Minibinder designs against a Methylophilus DUF1905 protein

The target was a DUF1905 domain-containing protein from Methylophilus.

Target sequence: MDGLSYSFNDVIKLWVGSKSTWHYVSLPLAMSDEIHTLSQYHQTKRRGWGAVKVDVAVQGQQWQTSIFPAFEDGRYALFLKADIRKQLGIAAGSEIAVTLTLLW

Starting binder: ETFEEILRKYGFEPTAIRASPGSKTIFYAVKLSPEYSIVVTDNGYAEEEMKEVIKKLKKLGFKNVMDFYVNVEELYELLDLQ

All structures and binding effects described here were predicted by computation, not measured.

Design 1. F68W enlarged a residue in binder strand 4 that rested against target W49. The predicted outcome was a less stable complex, so the starting binder remained the working design. The tryptophan kept W49 and reached target W15, while binder E35 lost W15. The larger ring may have disturbed its neighbours.

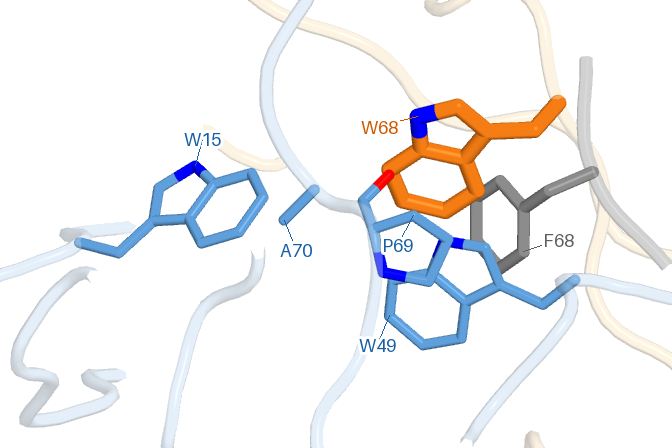
F68W near target W15, W49, P69 and A70, with the old binder laid onto the new pose (old side chain gray, new one orange, target residues blue). Here and below, any dashes link polar atoms that lie close in one sampled model; the text goes by what most predictions agree on, which may be fewer bonds.

Design 2. L81Q put an amide in the binder's tail, where leucine touched target F68, F79 and K81. Modelled binding held about steady, and the change was not kept. Glutamine retained target F68 and F79 and exchanged K81 for W22, which binder L78 lost. The gains and losses probably offset each other.

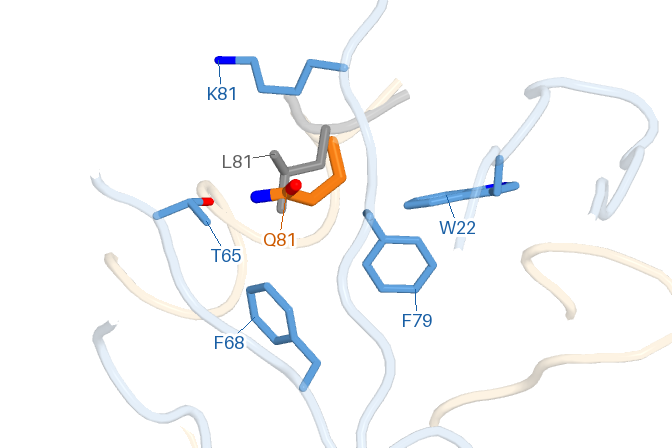
L81Q with target W22, T65, F68, F79 and K81.

Design 3. K58N replaced the lysine in binder helix 2 that formed a salt bridge with target E72. Predicted binding went down relative to the working design, and K58 stayed. Asparagine made no lasting target contact, probably because it lacked both the reach and the charge to pair with the glutamate.

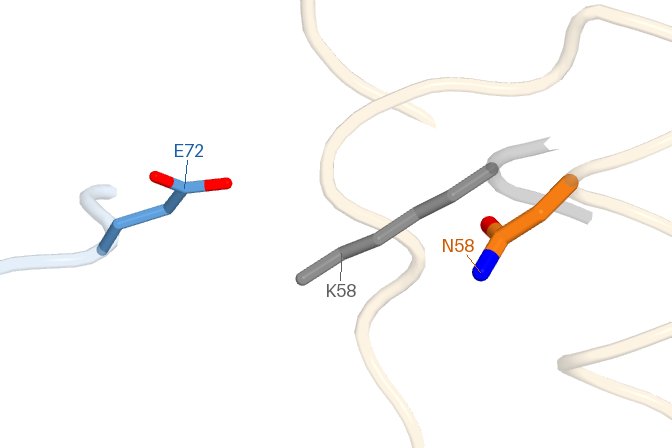
K58N with target E72.

Design 4. Y45W changed a binder loop residue whose backbone hydrogen-bonded to target R47. The variant was expected to bind less tightly than the working design and was dropped. Tryptophan lay against R47 without the hydrogen bond, which suggested that the added packing was a poor substitute.

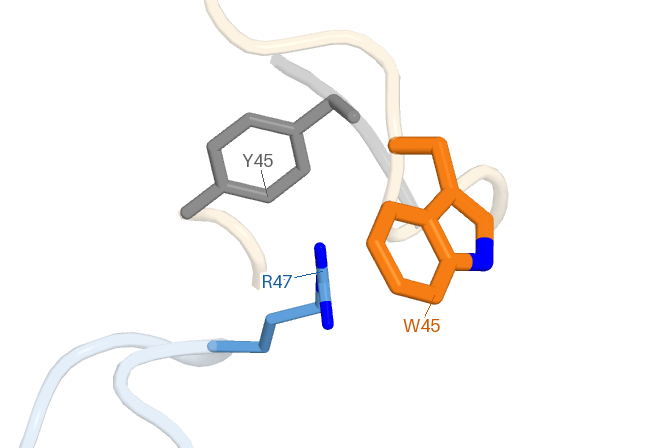
Y45W with target R47.

Design 5. Y45K put a positive charge at the same loop position, whose backbone bonded to target R47. The computed outcome was a destabilized complex, and Y45 was retained. Lysine only grazed R47, although binder E74 gained contacts with target W49 and G50. Both replacements lost the bond to R47, so tyrosine may have helped to position the loop.

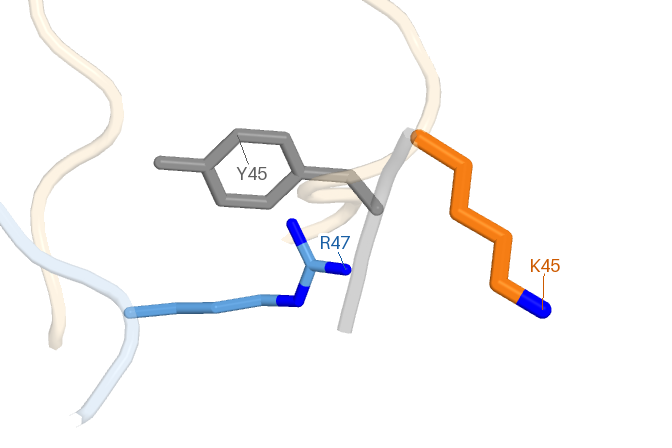
Y45K with target R47.

Design 6. V65L lengthened a side chain in binder strand 4 that only brushed target E72. Predicted binding deteriorated, and the working design stood. Leucine found no steady partner, the binder shifted, and its L32 lost target S20 and W22. The extra bulk may have altered how the strand sat.

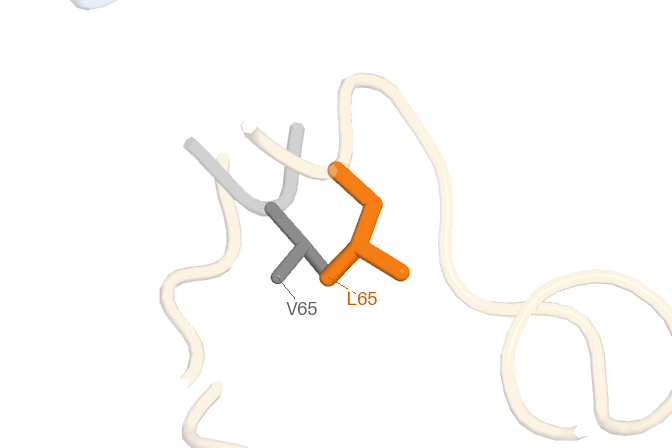
V65L, with no target residue close enough to be drawn.

Design 7. L32V shortened a residue in binder strand 2 that lay against target W22 and hydrogen-bonded through its backbone to S20 and W22. Predicted binding went up sharply, and this became the working design. In a shifted pose, valine touched target G17 and W22 and formed a backbone hydrogen bond with S18. Binder S33 and G44 gained bonds to the backbone of target V16 and W49, respectively. The compact, strand-favoring valine probably let the binder settle closer to the target's G17–S20 loop, outweighing the contacts lost with target W15 and P69.

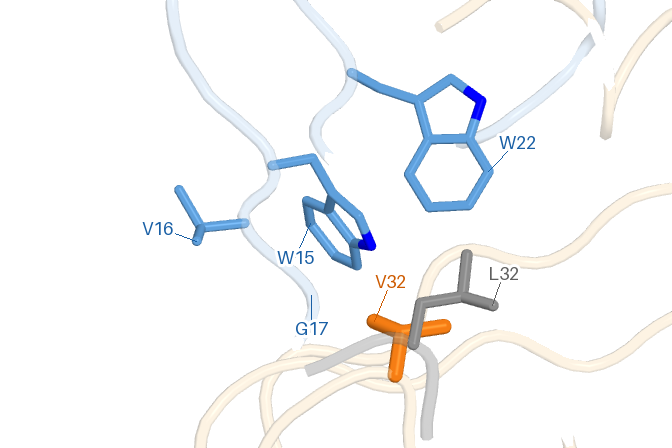
L32V with target W15, V16, G17 and W22, the old binder laid onto the new pose.

Design 8. Q82I changed the binder's last residue, which touched target S20 and W22 and hydrogen-bonded to S20 and the backbone of T21 and A82. The variant was expected to bind far less tightly than the L32V working design and was discarded. Isoleucine preserved the packing but none of those bonds, suggesting that this site needed a polar partner.

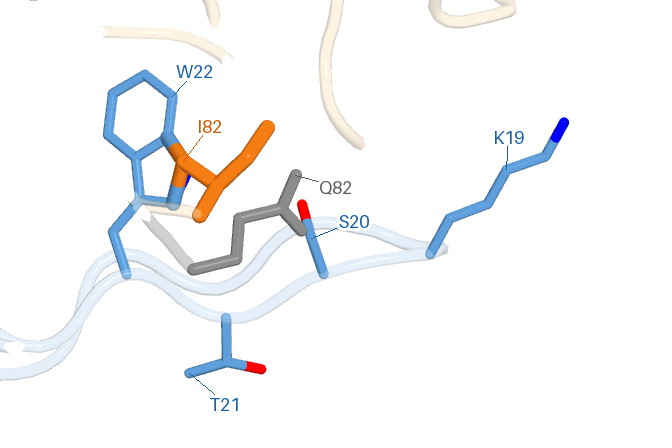
Q82I with target K19, S20, T21 and W22.

Design 9. F68L removed the ring from binder F68, which now sat against target F68, A70 and F79. The predicted outcome was a much less stable complex, so phenylalanine stayed. Leucine touched target F68 and P69, and the bonds from binder strand 2 to target V16 and S18 disappeared. It probably filled this aromatic patch less well.

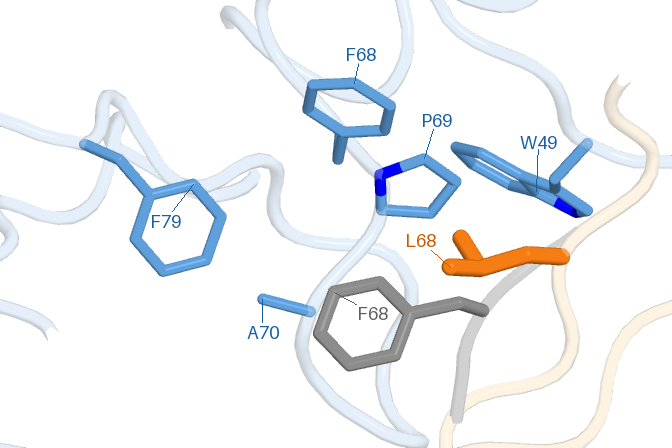
Binder F68L with target W49, F68, P69, A70 and F79.

Design 10. E77D shortened a glutamate in binder helix 3 that leaned on target F68 and hydrogen-bonded to the side chain and backbone of target S66. Modelled binding deteriorated greatly, and the change was dropped. Aspartate held no steady contact. With the charge unchanged, the likely cause was the reach lost with one methylene.

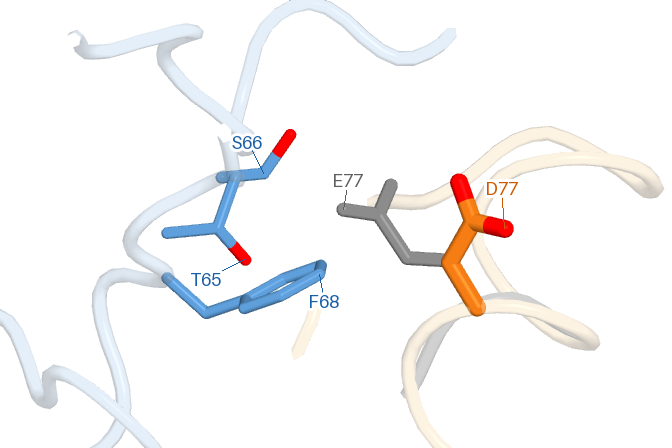
E77D with target T65, S66 and F68.

Design 11. Y69E put an acid in binder strand 4, where tyrosine rested on target W49 and P69. Predicted binding fell far below that of the working design, which was kept. Glutamate only skimmed target R47 and G48, and the binder moved, losing its bonds to target V16 and S18. A small charged group was probably ill suited to covering tryptophan and proline rings.

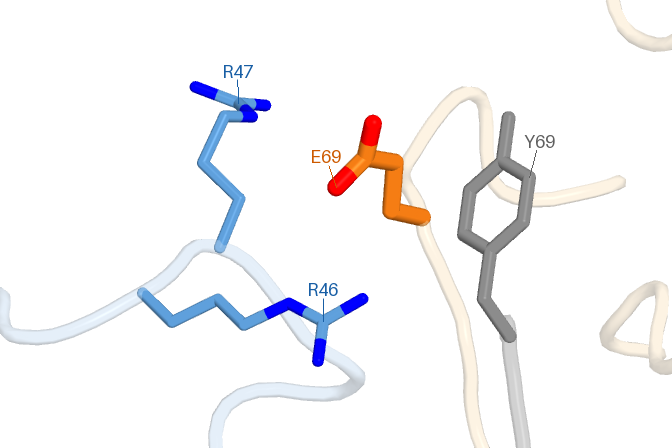
Y69E with target R46 and R47, the old binder laid onto the new pose.

Design 12. Y69R placed the opposite charge where binder Y69 met target W49 and P69. The variant was expected to bind much less tightly and was set aside. Arginine kept W49 but lost P69, with other contacts unchanged. Since neither charge served, the aromatic ring seemed to be what mattered.

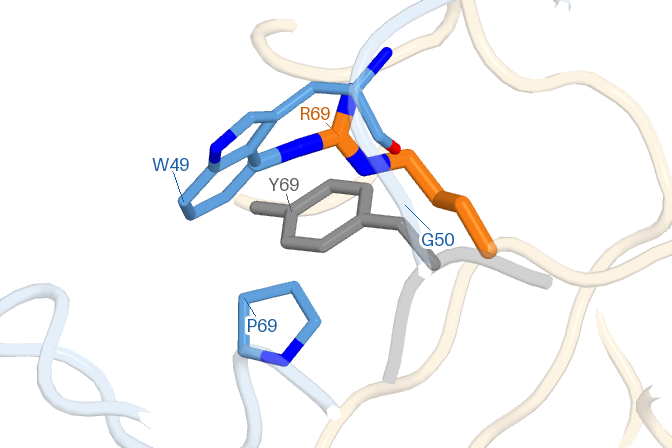
Y69R with target W49, G50 and P69.

Design 13. D67N neutralized a residue in binder strand 4 that hydrogen-bonded to the backbone of target A70 and E72. The computed outcome was a more stable complex, making L32V+D67N the working design. Asparagine preserved those bonds and added contact with target F71. Removing a negative charge may have eased repulsion from E72 and lowered the cost of lying beside the F71 ring.

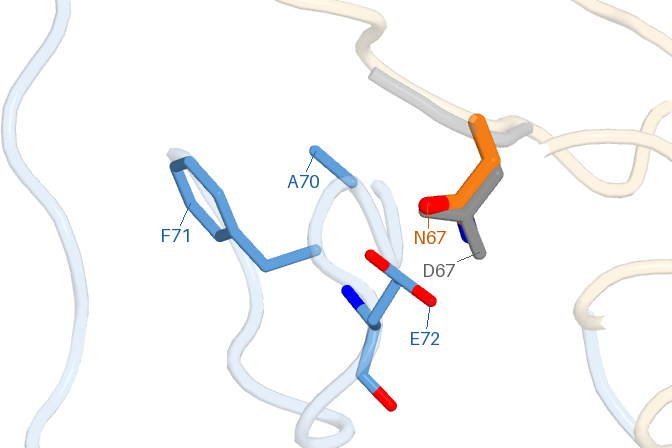
D67N with target A70, F71 and E72.

Design 14. Y69E was repeated on the new working design, where the tyrosine still covered target W49 and P69. Predicted binding deteriorated severely, and Y69 stayed. Glutamate touched W49 but not P69, and binder Y45 lost its bonds to target R47 and G48. Every replacement of Y69 had lost P69, supporting the inference that the ring bridged it to W49.

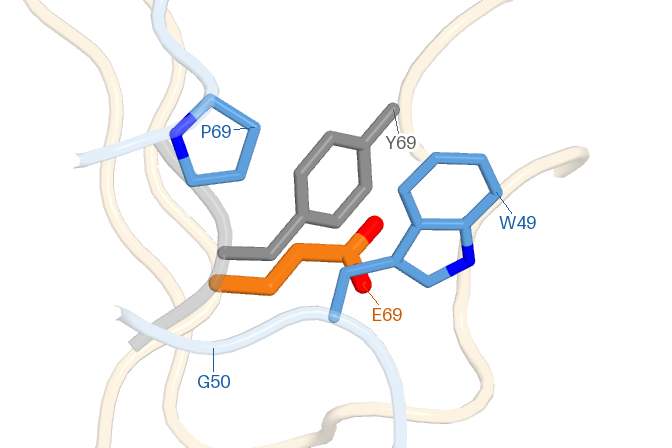
Y69E with target W49, G50 and P69.

Design 15. F68W was tried again, with the binder's phenylalanine now against target F68, A70 and F79. Modelled binding went down, leaving the working design in place. Tryptophan kept target A70 and reached W22, but gave up target F68 and F79. With both a larger and a smaller side chain faring worse, phenylalanine appeared to be the closest fit.

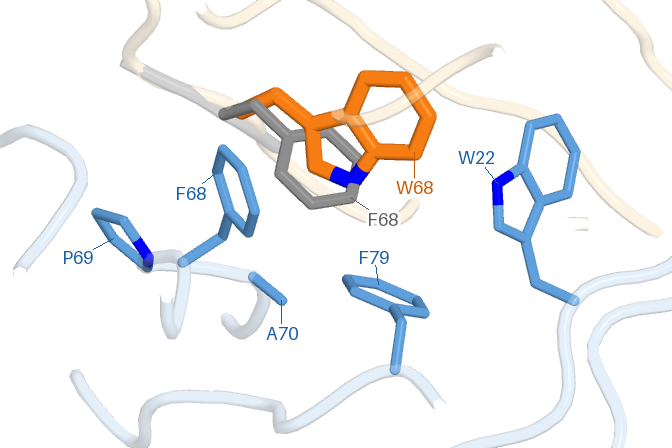
Binder F68W with target W22, F68, P69, A70 and F79.

Design 16. F12M changed a binder loop residue in marginal contact with target S20 and W22. The variant was expected to bind about as well as the working design and was not adopted. Methionine only brushed W22, so the position probably contributed little with either side chain.

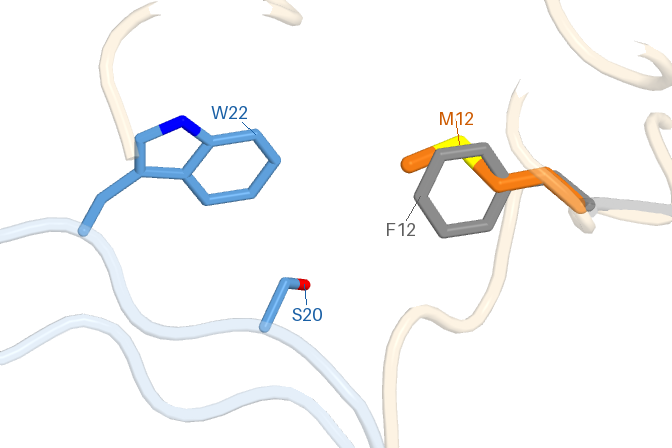
F12M with target S20 and W22.

The best design overall was L32V+D67N. It was predicted to bind far better than the starting binder, with a confidently modelled interface.

Final binder: ETFEEILRKYGFEPTAIRASPGSKTIFYAVKVSPEYSIVVTDNGYAEEEMKEVIKKLKKLGFKNVMNFYVNVEELYELLDLQ

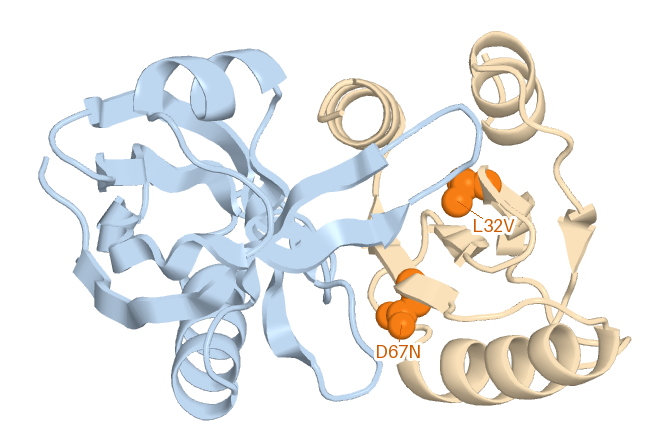
The final complex, with the target pale blue, the binder pale orange and the side chains changed by L32V+D67N as orange spheres.

For this target, the predictions favored aromatic side chains on binder strand 4: phenylalanine at 68 against target F68, A70 and F79, and tyrosine at 69 across target W49 and P69. They preferred a compact valine at binder 32, beside target G17 and W22, and a neutral amide over an acid at binder 67, near target F71 and E72. Long polar side chains were favored where binder K58 met target E72, binder E77 met target S66, and binder Q82 met target S20–W22. Tyrosine fared best at binder 45, beside target R47, while binder positions 12 and 81 each tolerated the one change tried.

The predictions argued against charge at binder 69, a larger or smaller side chain at 68, extra bulk at 65, shorter side chains at 58 or 77, and a hydrophobic replacement at 82.